# Side-chain replacements in a nanobody against 4-hydroxyphenylacetate 3-monooxygenase reductase

A site made of loops, short helices and strands presents exposed backbone, charged groups and nonpolar side chains close together. A binder must cover the nonpolar surface while finding partners for the polar groups it takes out of water. Here a 118-residue nanobody (VHH) faces such a site on the reductase component of 4-hydroxyphenylacetate 3-monooxygenase. All structures and effects on binding are computed, not measured.

Target sequence: MQLDEQRLRFRDAMASLSPAVNVITTEAEAGAAVSPHRPSCSVTDTPPSVMVCINANSAMNPVFQGNGKLCINVLNHEQEEMARHFAGMTGMTMDDRFGLSGWQKGALGQPVLKGALASLEGEISQVQTIGSHLVYLVEIRNITLSQQGHGLIYFKRRFHPVMMEMDVVA

Starting nanobody: QVQLVESGGGLVQPGGSLRLSCAASGFNFSRAGMIWVRQAPGKGPEWIAYISKKGVIVRDDSTKGRFTISRDNAKNTLYLQMTSLKPEDTALYYCARVDPLDDDYMYRGPGTQVTVSS

Co-folded model of the target and the binder:
């Protein structure tokens, strides 16, 4: 009772979060990979660092670790369809997903999504196993910010736009 | 349809060697990254070695130096050369195509059993 009930309550509590939709990309000598909807968290700004958590059973882990670099792409409100493609909902191969238009090469050579709210390219400095997941500590080296766009969040298994209301009425 | 069939497993004494093979069909093998994974009874999958389509190798630290991944694109075959085998290497070994994230090795074979025992 205690362990199973506690896990269920934890999952319910986490379902109350409304995380921003991220697509995490890498491309270098070990190949190309995309990890959609990964939890990310700001750790510190000295130096700028983010944590990303990926299921330890993901076949993409050796690609991320072999490349040692990645980009965190924060999606805007109009990029839901792109998020669905990278979540594997279309059955595309990894090459086909990167064949879709909308990518450019970042300062660290990583795939950067055009039009994203923000793109954070960084180097993986640590990888730790915690339970069922790998925690990647990423030191950010390059940041691109969009001048425009509203947010996109994932809540209760659905995508929701987050609109800046002051832009709606003149 | 994607098919992956492993072979070469068996019973071996500690310190012994085995060469595992993975025959691939139903996809363009030369354009896919490939991975060897093992799963011991009662444990989750553990990736061992990865080889990219360009031949770049990434190995798990715990088996570094004892296990060597390779590929033969002309034969659509992936290999795992295992040496200095230990009892803790006992597991079901399977190959998988590196494909959509969050899939628990969805494009994998049925595996080949490796048992290291006296």
């Amino acid at each position: 009772m205690q362990l199973d009930e506690q896990r269920l309550r934890f999952r319910d509590a986490m379902a109350s979060l409304s995380p921003a939709v991220n697509v995490i990309t890498t491309e270098a000598e070990a190949g190309a990979a995309v990890s959609p909807h990964r939890p990310s968290c700001s750790v510190t700004d000295t130096p700028p660092s983010v944590m990303v958590c990926i299921n330890a059973n993901s076949a993409m882990n050796p690609v991320f670790q072999g490349n040692g670099k990645l980009c965190i792409n924060v999606l805007n409100h109009e990029q839901e369809e792109m998020a669905r493609h990278f979540a594997g909902m279309t059955g595309m191969t990894m090459d086909d997903r990167f064949g879709l238009s909308g990518w450019q090469k970042g300062a660290l050579g990583q795939p950067v999504l055009k039009g994203a709210l923000a793109s954070l390219e960084g180097e993986i400095s640590q990888v730790q196993t915690i339970g069922s997941h790998l925690v990647y500590l990423v030191e950010i080296r390059n940041i691109t910010l969009s001048q425009q766009g509203h947010g996109l969040i994932y809540f209760k298994r659905r995508f929701h736009p987050v609109m800046m209301e002051m832009d709606v009425v003149a | 349809q994607v098919q992956l069939v492993e072979s070469g497993g068996g019973l071996v004494q500690p310190g012994g060697s085995l060469r595992l093979s993975c025959a691939a069909s139903g996809f363009n093998f030369s354009r896919a990254g490939m991975i060897w994974v093992r799963q011991a009874p009662g444990k989750g999958p553990e990736w061992i070695a990865y080889i990219s389509k360009k031949g770049v190798i990434v190995r798990d630290d715990s088996t570094k130096g004892r296990f060597t991944i390779s590929r033969d694109n002309a034969k659509n075959t992936l290999y795992l050369q295992m040496t200095s085998l230990k009892p803790e290497d006992t597991a079901l070994y399977y190959c998988a195509r590196v494909d959509p994230l969050d899939d628990d090795y969805m494009y994998r074979g049925p595996g080949t059993q490796v048992t290291v025992s006296s």

Numbering is sequential along each chain and follows no antibody scheme. Each mutant is compared with its parent, the best design so far. All replacements are in the binder's complementarity-determining regions (CDRs).

## 1. Valine 98 to leucine, tyrosine 105 to serine

Predicted affinity decreases sharply with this CDR3 pair. In the parent, Val98 rests on target Ala59, and Tyr105 covers target Asn57 and Ala59. The mutant cannot be placed reliably, so either loss of the ring or a poor fit of leucine could be responsible.

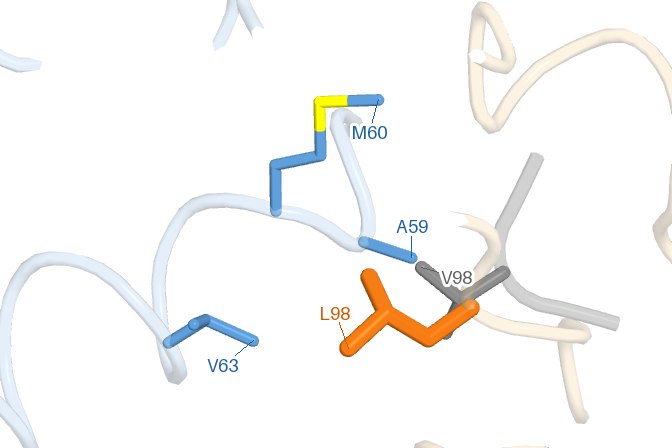
Valine 98 to leucine near target Ala59, Met60 and Val63, with the old side chain gray, the new one orange and target residues blue. The close-ups each come from a single predicted structure, whose polar contacts are dashed; the discussion ignores those that don't recur across predictions.

## 2. Isoleucine 35 to phenylalanine, leucine 101 to tryptophan

This mutant scores far below the parent. Binder Ile35 in CDR1 lies against target Pro62, while Leu101 in CDR3 meets target Val34 and Pro36. Either larger ring may crowd its neighbors, but there is no dependable model to show it.

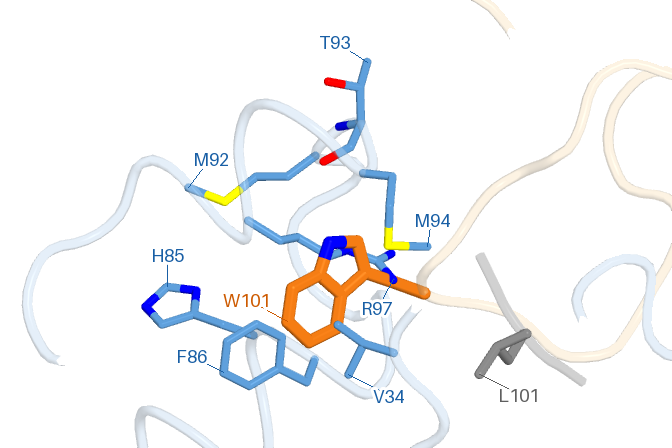
Leucine 101 to tryptophan, laid onto the parent's pose, with target Val34, Phe86, Met94 and Arg97.

## 3. Asparagine 28 to threonine, aspartate 99 to tryptophan

The pair is predicted to be beneficial, and both replacements are carried forward. Binder position 28 in CDR1 has no lasting target contact with either side chain. In CDR3, Asp99 only grazes target Met60 and Met92, whereas tryptophan settles against target Met94. An indole suits methionine's nonpolar side chain, although the two replacements are not separated here.

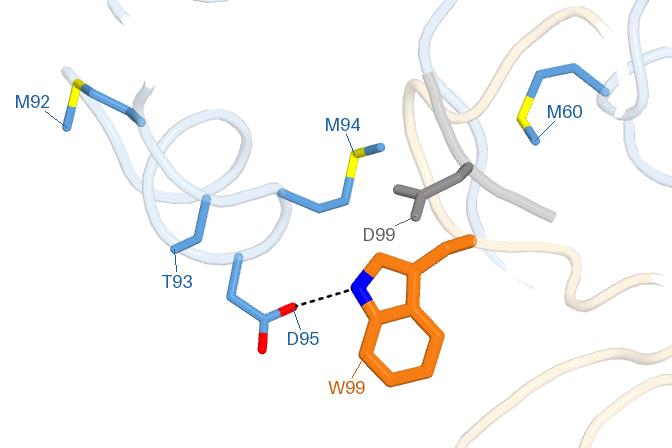
Aspartate 99 to tryptophan beside target Met60, Met92 and Met94.

## 4. Valine 56 to isoleucine, tyrosine 105 to glutamine

The mutant underperforms in silico. Binder Val56 in CDR2 touches target Glu29 and Ala30, but isoleucine keeps only Glu29. Gln105 merely brushes target Asn57 and gives up Ala59, perhaps for lack of a flat ring. The nanobody shifts, with its Leu101 reaching target Phe98 and its Pro100 leaving target Met94.

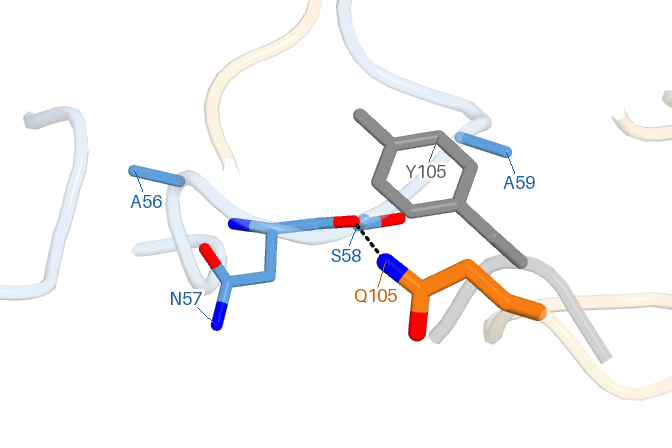
Tyrosine 105 to glutamine beside the target loop from Ala56 to Ala59.

## 5. Tyrosine 50 to leucine, valine 58 to isoleucine

Together, these CDR2 replacements are predicted to be strongly deleterious. The parent's Tyr50 hydrogen-bonds to the backbone of target Ala30 and lies against Ala30, Pro62 and Val63. Its Val58 meets target Pro62 and Gly66. No convincing complex emerges for the mutant, possibly in part because a leucine side chain cannot form that hydrogen bond.

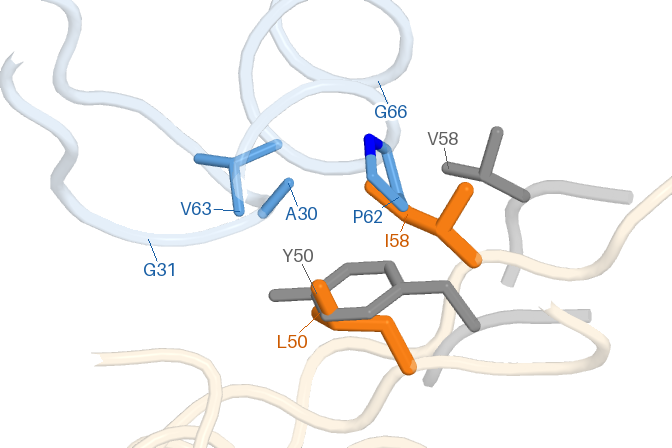
Tyrosine 50 to leucine and valine 58 to isoleucine, with target Ala30, Pro62, Val63 and Gly66.

## 6. Serine 52 to asparagine, valine 98 to isoleucine

Predicted affinity decreases greatly. Binder Ser52 in CDR2 sits against target Ala30, and Val98 in CDR3 against target Ala59. Both replacements add bulk where room may be limited, though the mutant's placement is too uncertain to confirm this.

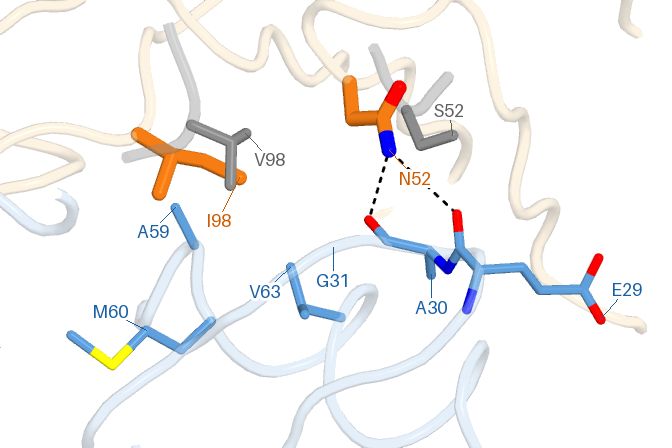
Serine 52 to asparagine and valine 98 to isoleucine, with target Glu29, Ala30 and Ala59.

## 7. Leucine 101 to tyrosine, methionine 106 to serine

This CDR3 mutant scores far above the parent and takes its place. Binder Leu101 contacts target Val34, Pro36, Phe86, Met94 and Arg97. Tyrosine exchanges Pro36 for target Phe98 and also hydrogen-bonds to that residue's backbone. A ring with a polar tip appears well suited to this largely nonpolar pocket.

Binder position 106 has no persistent contact before or after, making tyrosine the likelier, though unproven, cause. Elsewhere, binder Lys54 gains a salt bridge to target Glu29, and Tyr105 a hydrogen bond to the backbone of target Asn57. Binder Val58 and Val98 release target Gly66 and Ala59, respectively.

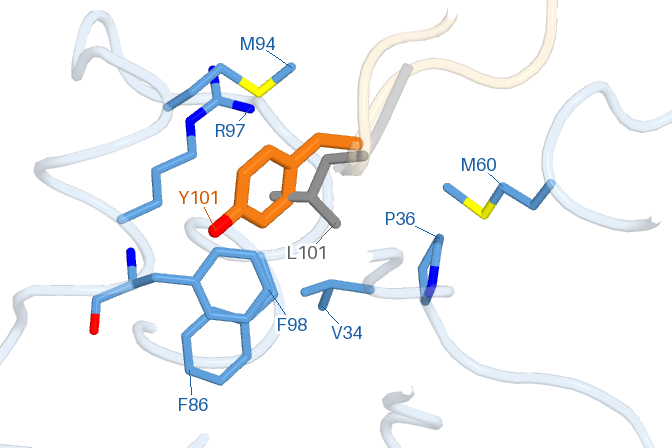
Leucine 101 to tyrosine among target Val34, Phe86, Met94, Arg97 and Phe98.

## 8. Arginine 31 to lysine

The replacement is predicted to be neutral and is not kept. It preserves a positive charge in CDR1, and neither side chain steadily engages the target.

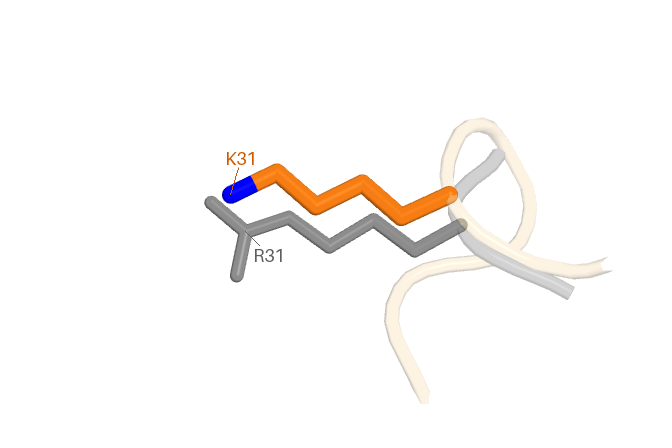
Arginine 31 to lysine, with no target residue near enough to draw.

## 9. Serine 52 to tryptophan, tyrosine 105 to phenylalanine

In silico, the mutant underperforms by a wide margin. Each replacement removes a hydroxyl, and hydrogen bonds to the target backbone at Glu29 and Asn57 disappear. Trp52 spreads over target Glu29, Ala30 and Gly66, while binder Val56 and Val58 lose their packing. New contacts from binder Ile35 and framework Trp47 apparently do not compensate.

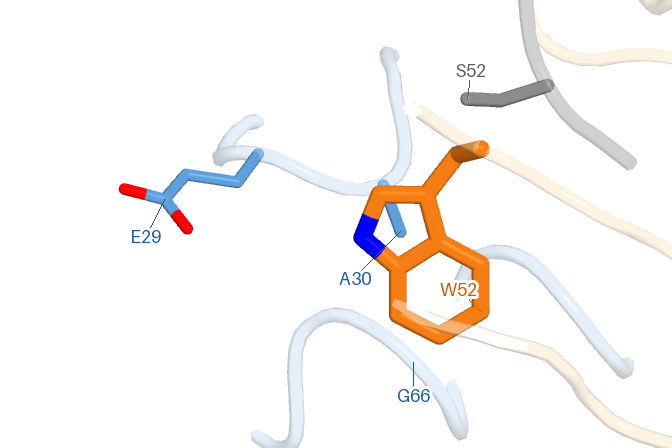
Serine 52 to tryptophan beside target Glu29, Ala30 and Gly66.

## 10. Proline 100 to aspartate, tyrosine 105 to asparagine

Predicted affinity decreases with these CDR3 replacements. Binder Pro100 rests on target Ala32 and shares a backbone hydrogen bond with target Val34. Aspartate keeps the packing but bonds to the Ala32 backbone instead. Asn105 loses tyrosine's hydrogen bond and scarcely reaches target Asn57 and Ala59.

The loop appears to rearrange: binder Tyr101 gains target Ala32 and Ala33 but loses Arg97, and binder Asp103 loses its salt bridge to target Arg38.

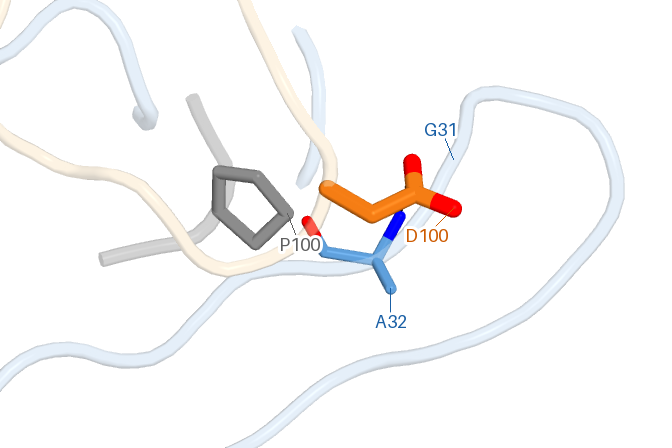
Proline 100 to aspartate near target Gly31 and Ala32, with the parent laid onto the mutant's pose.

## 11. Tyrosine 50 to arginine, tyrosine 101 to arginine

The double replacement scores far below the parent. Both tyrosines combine nonpolar packing with a hydrogen bond to the target backbone, at Ala30 and Phe98 respectively. Arginine would bring charge into these surroundings, a plausible penalty, although no trustworthy bound structure is obtained.

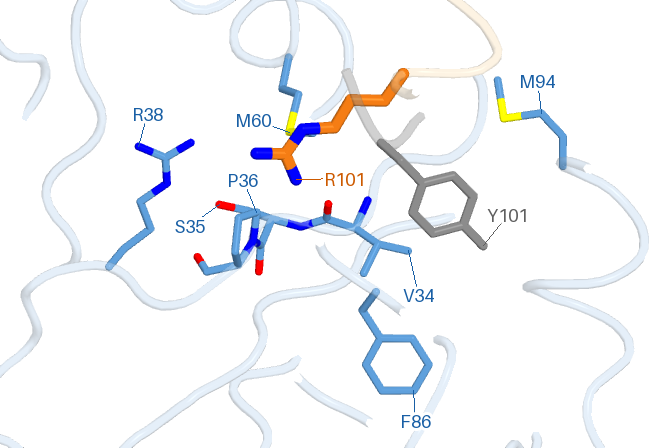
Tyrosine 101 to arginine, laid onto the parent's pose, with target Val34, Arg38, Phe86 and Met94.

## 12. Proline 100 to isoleucine, aspartate 103 to valine

A strongly deleterious effect is predicted for this CDR3 pair. The parent's Asp103 forms a salt bridge with target Arg38 and hydrogen bonds with Ser58 and the Ala59 backbone. Valine, lacking a carboxylate, simply leans on Ala59. Ile100 still touches target Ala32 but loses the backbone bond to Val34, and binder Tyr105 also disengages. Loss of this polar network probably contributes.

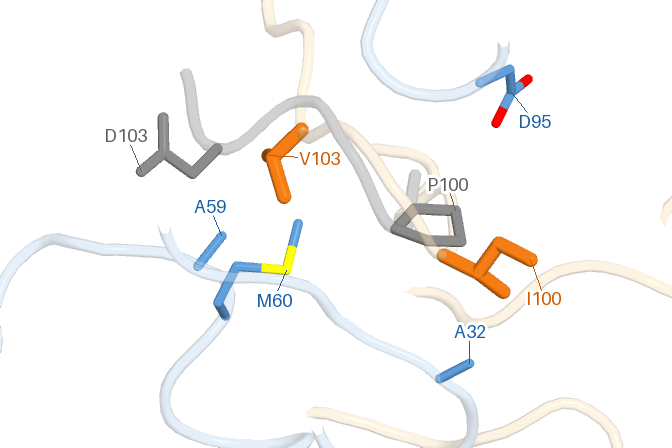
Proline 100 to isoleucine and aspartate 103 to valine near target Ala32, Ala59 and Met60, with the parent laid onto the mutant's pose.

## 13. Aspartate 102 to tryptophan

Predicted affinity is essentially unchanged, so the parent stays. Asp102 in CDR3 only skims target Ala59 and Met60. Tryptophan reaches target Pro36, and binder Ile35 picks up target Ala59. The contacts do not explain why this added packing brings no gain.

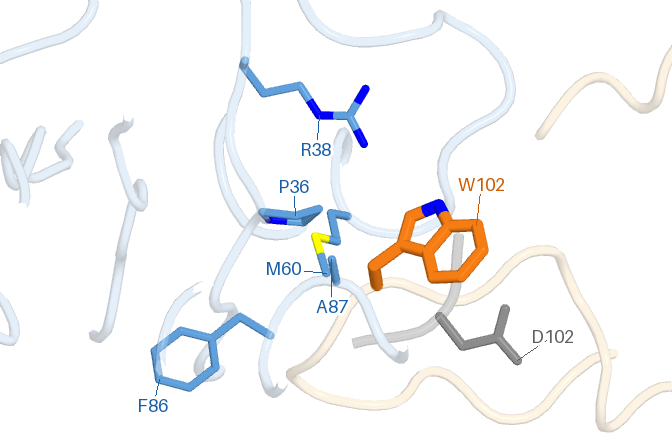
Aspartate 102 to tryptophan near target Pro36, Arg38 and Met60.

## 14. Tryptophan 99 to aspartate, proline 100 to aspartate

This CDR3 mutant greatly underperforms in silico. Binder position 99 trades packing on target Met94 for a backbone hydrogen bond to it, while Asp100 loses proline's hold on target Ala32 and Val34. The nanobody moves, forming a salt bridge from its Lys53 to target Asp95 but breaking the links from its Ser52 and Lys54 to target Glu29.

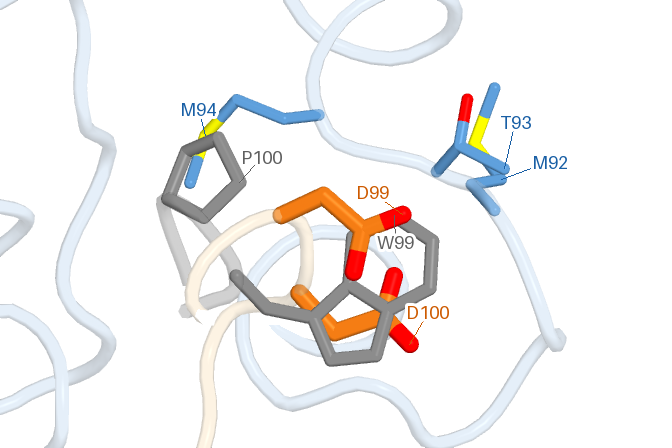
Tryptophan 99 to aspartate and proline 100 to aspartate near target Met92, Thr93 and Met94, with the parent laid onto the mutant's pose.

## 15. Tryptophan 99 to aspartate

Predicted affinity increases, and the replacement is kept. Tryptophan's contact with target Met94 is lost and aspartate finds no steady partner, so the contacts do not account for the gain. The result implicates the proline replacement in mutant 14, at least alongside Asp99. It also suggests that the gain in mutant 3 either comes from Thr28 or depends on the earlier CDR3 sequence.

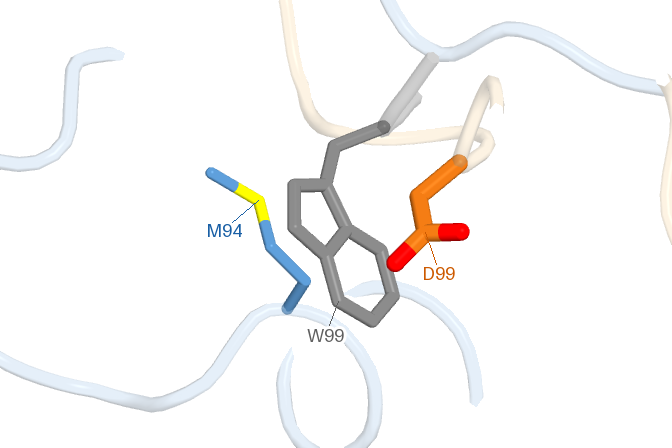
Tryptophan 99 to aspartate beside target Met94.

## What the predictions favor

Mutant 15 is the best design overall, scoring far above the start with a confidently modelled interface. It differs from the start by asparagine 28 to threonine, leucine 101 to tyrosine and methionine 106 to serine.

Final nanobody: QVQLVESGGGLVQPGGSLRLSCAASGFTFSRAGMIWVRQAPGKGPEWIAYISKKGVIVRDDSTKGRFTISRDNAKNTLYLQMTSLKPEDTALYYCARVDPYDDDYSYRGPGTQVTVSS

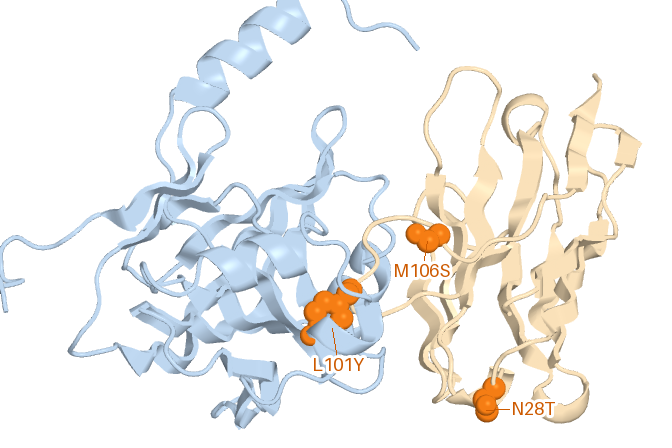
The final complex, with the target pale blue, the binder pale orange and side chains that differ from the start as orange spheres.

The predictions favor tyrosines that both pack and hydrogen-bond to the target backbone: Tyr101 in the pocket around target Phe86, Met94 and Phe98, Tyr50 between target Ala30 and Pro62, and Tyr105 on the target's Asn57 loop. Complementary charges accompany them, with binder Asp103 facing target Arg38 and binder Lys54 facing target Glu29. The favored binder also keeps a small hydroxyl-bearing residue at 52, proline at 100, and nonpolar Ile35, Trp47 and Val58 around target Pro62.

Binder positions 31 and 102 tolerate the replacements tried, and aspartate is preferred to tryptophan at 99 in the final loop. The predictions argue against removing the tyrosines' rings or hydroxyls, placing charge at 50 or 101, replacing Pro100 or Asp103, and adding bulk at 35, 52 or 98. These cautions rest on paired replacements, so they are firmer for the combinations than for any single position.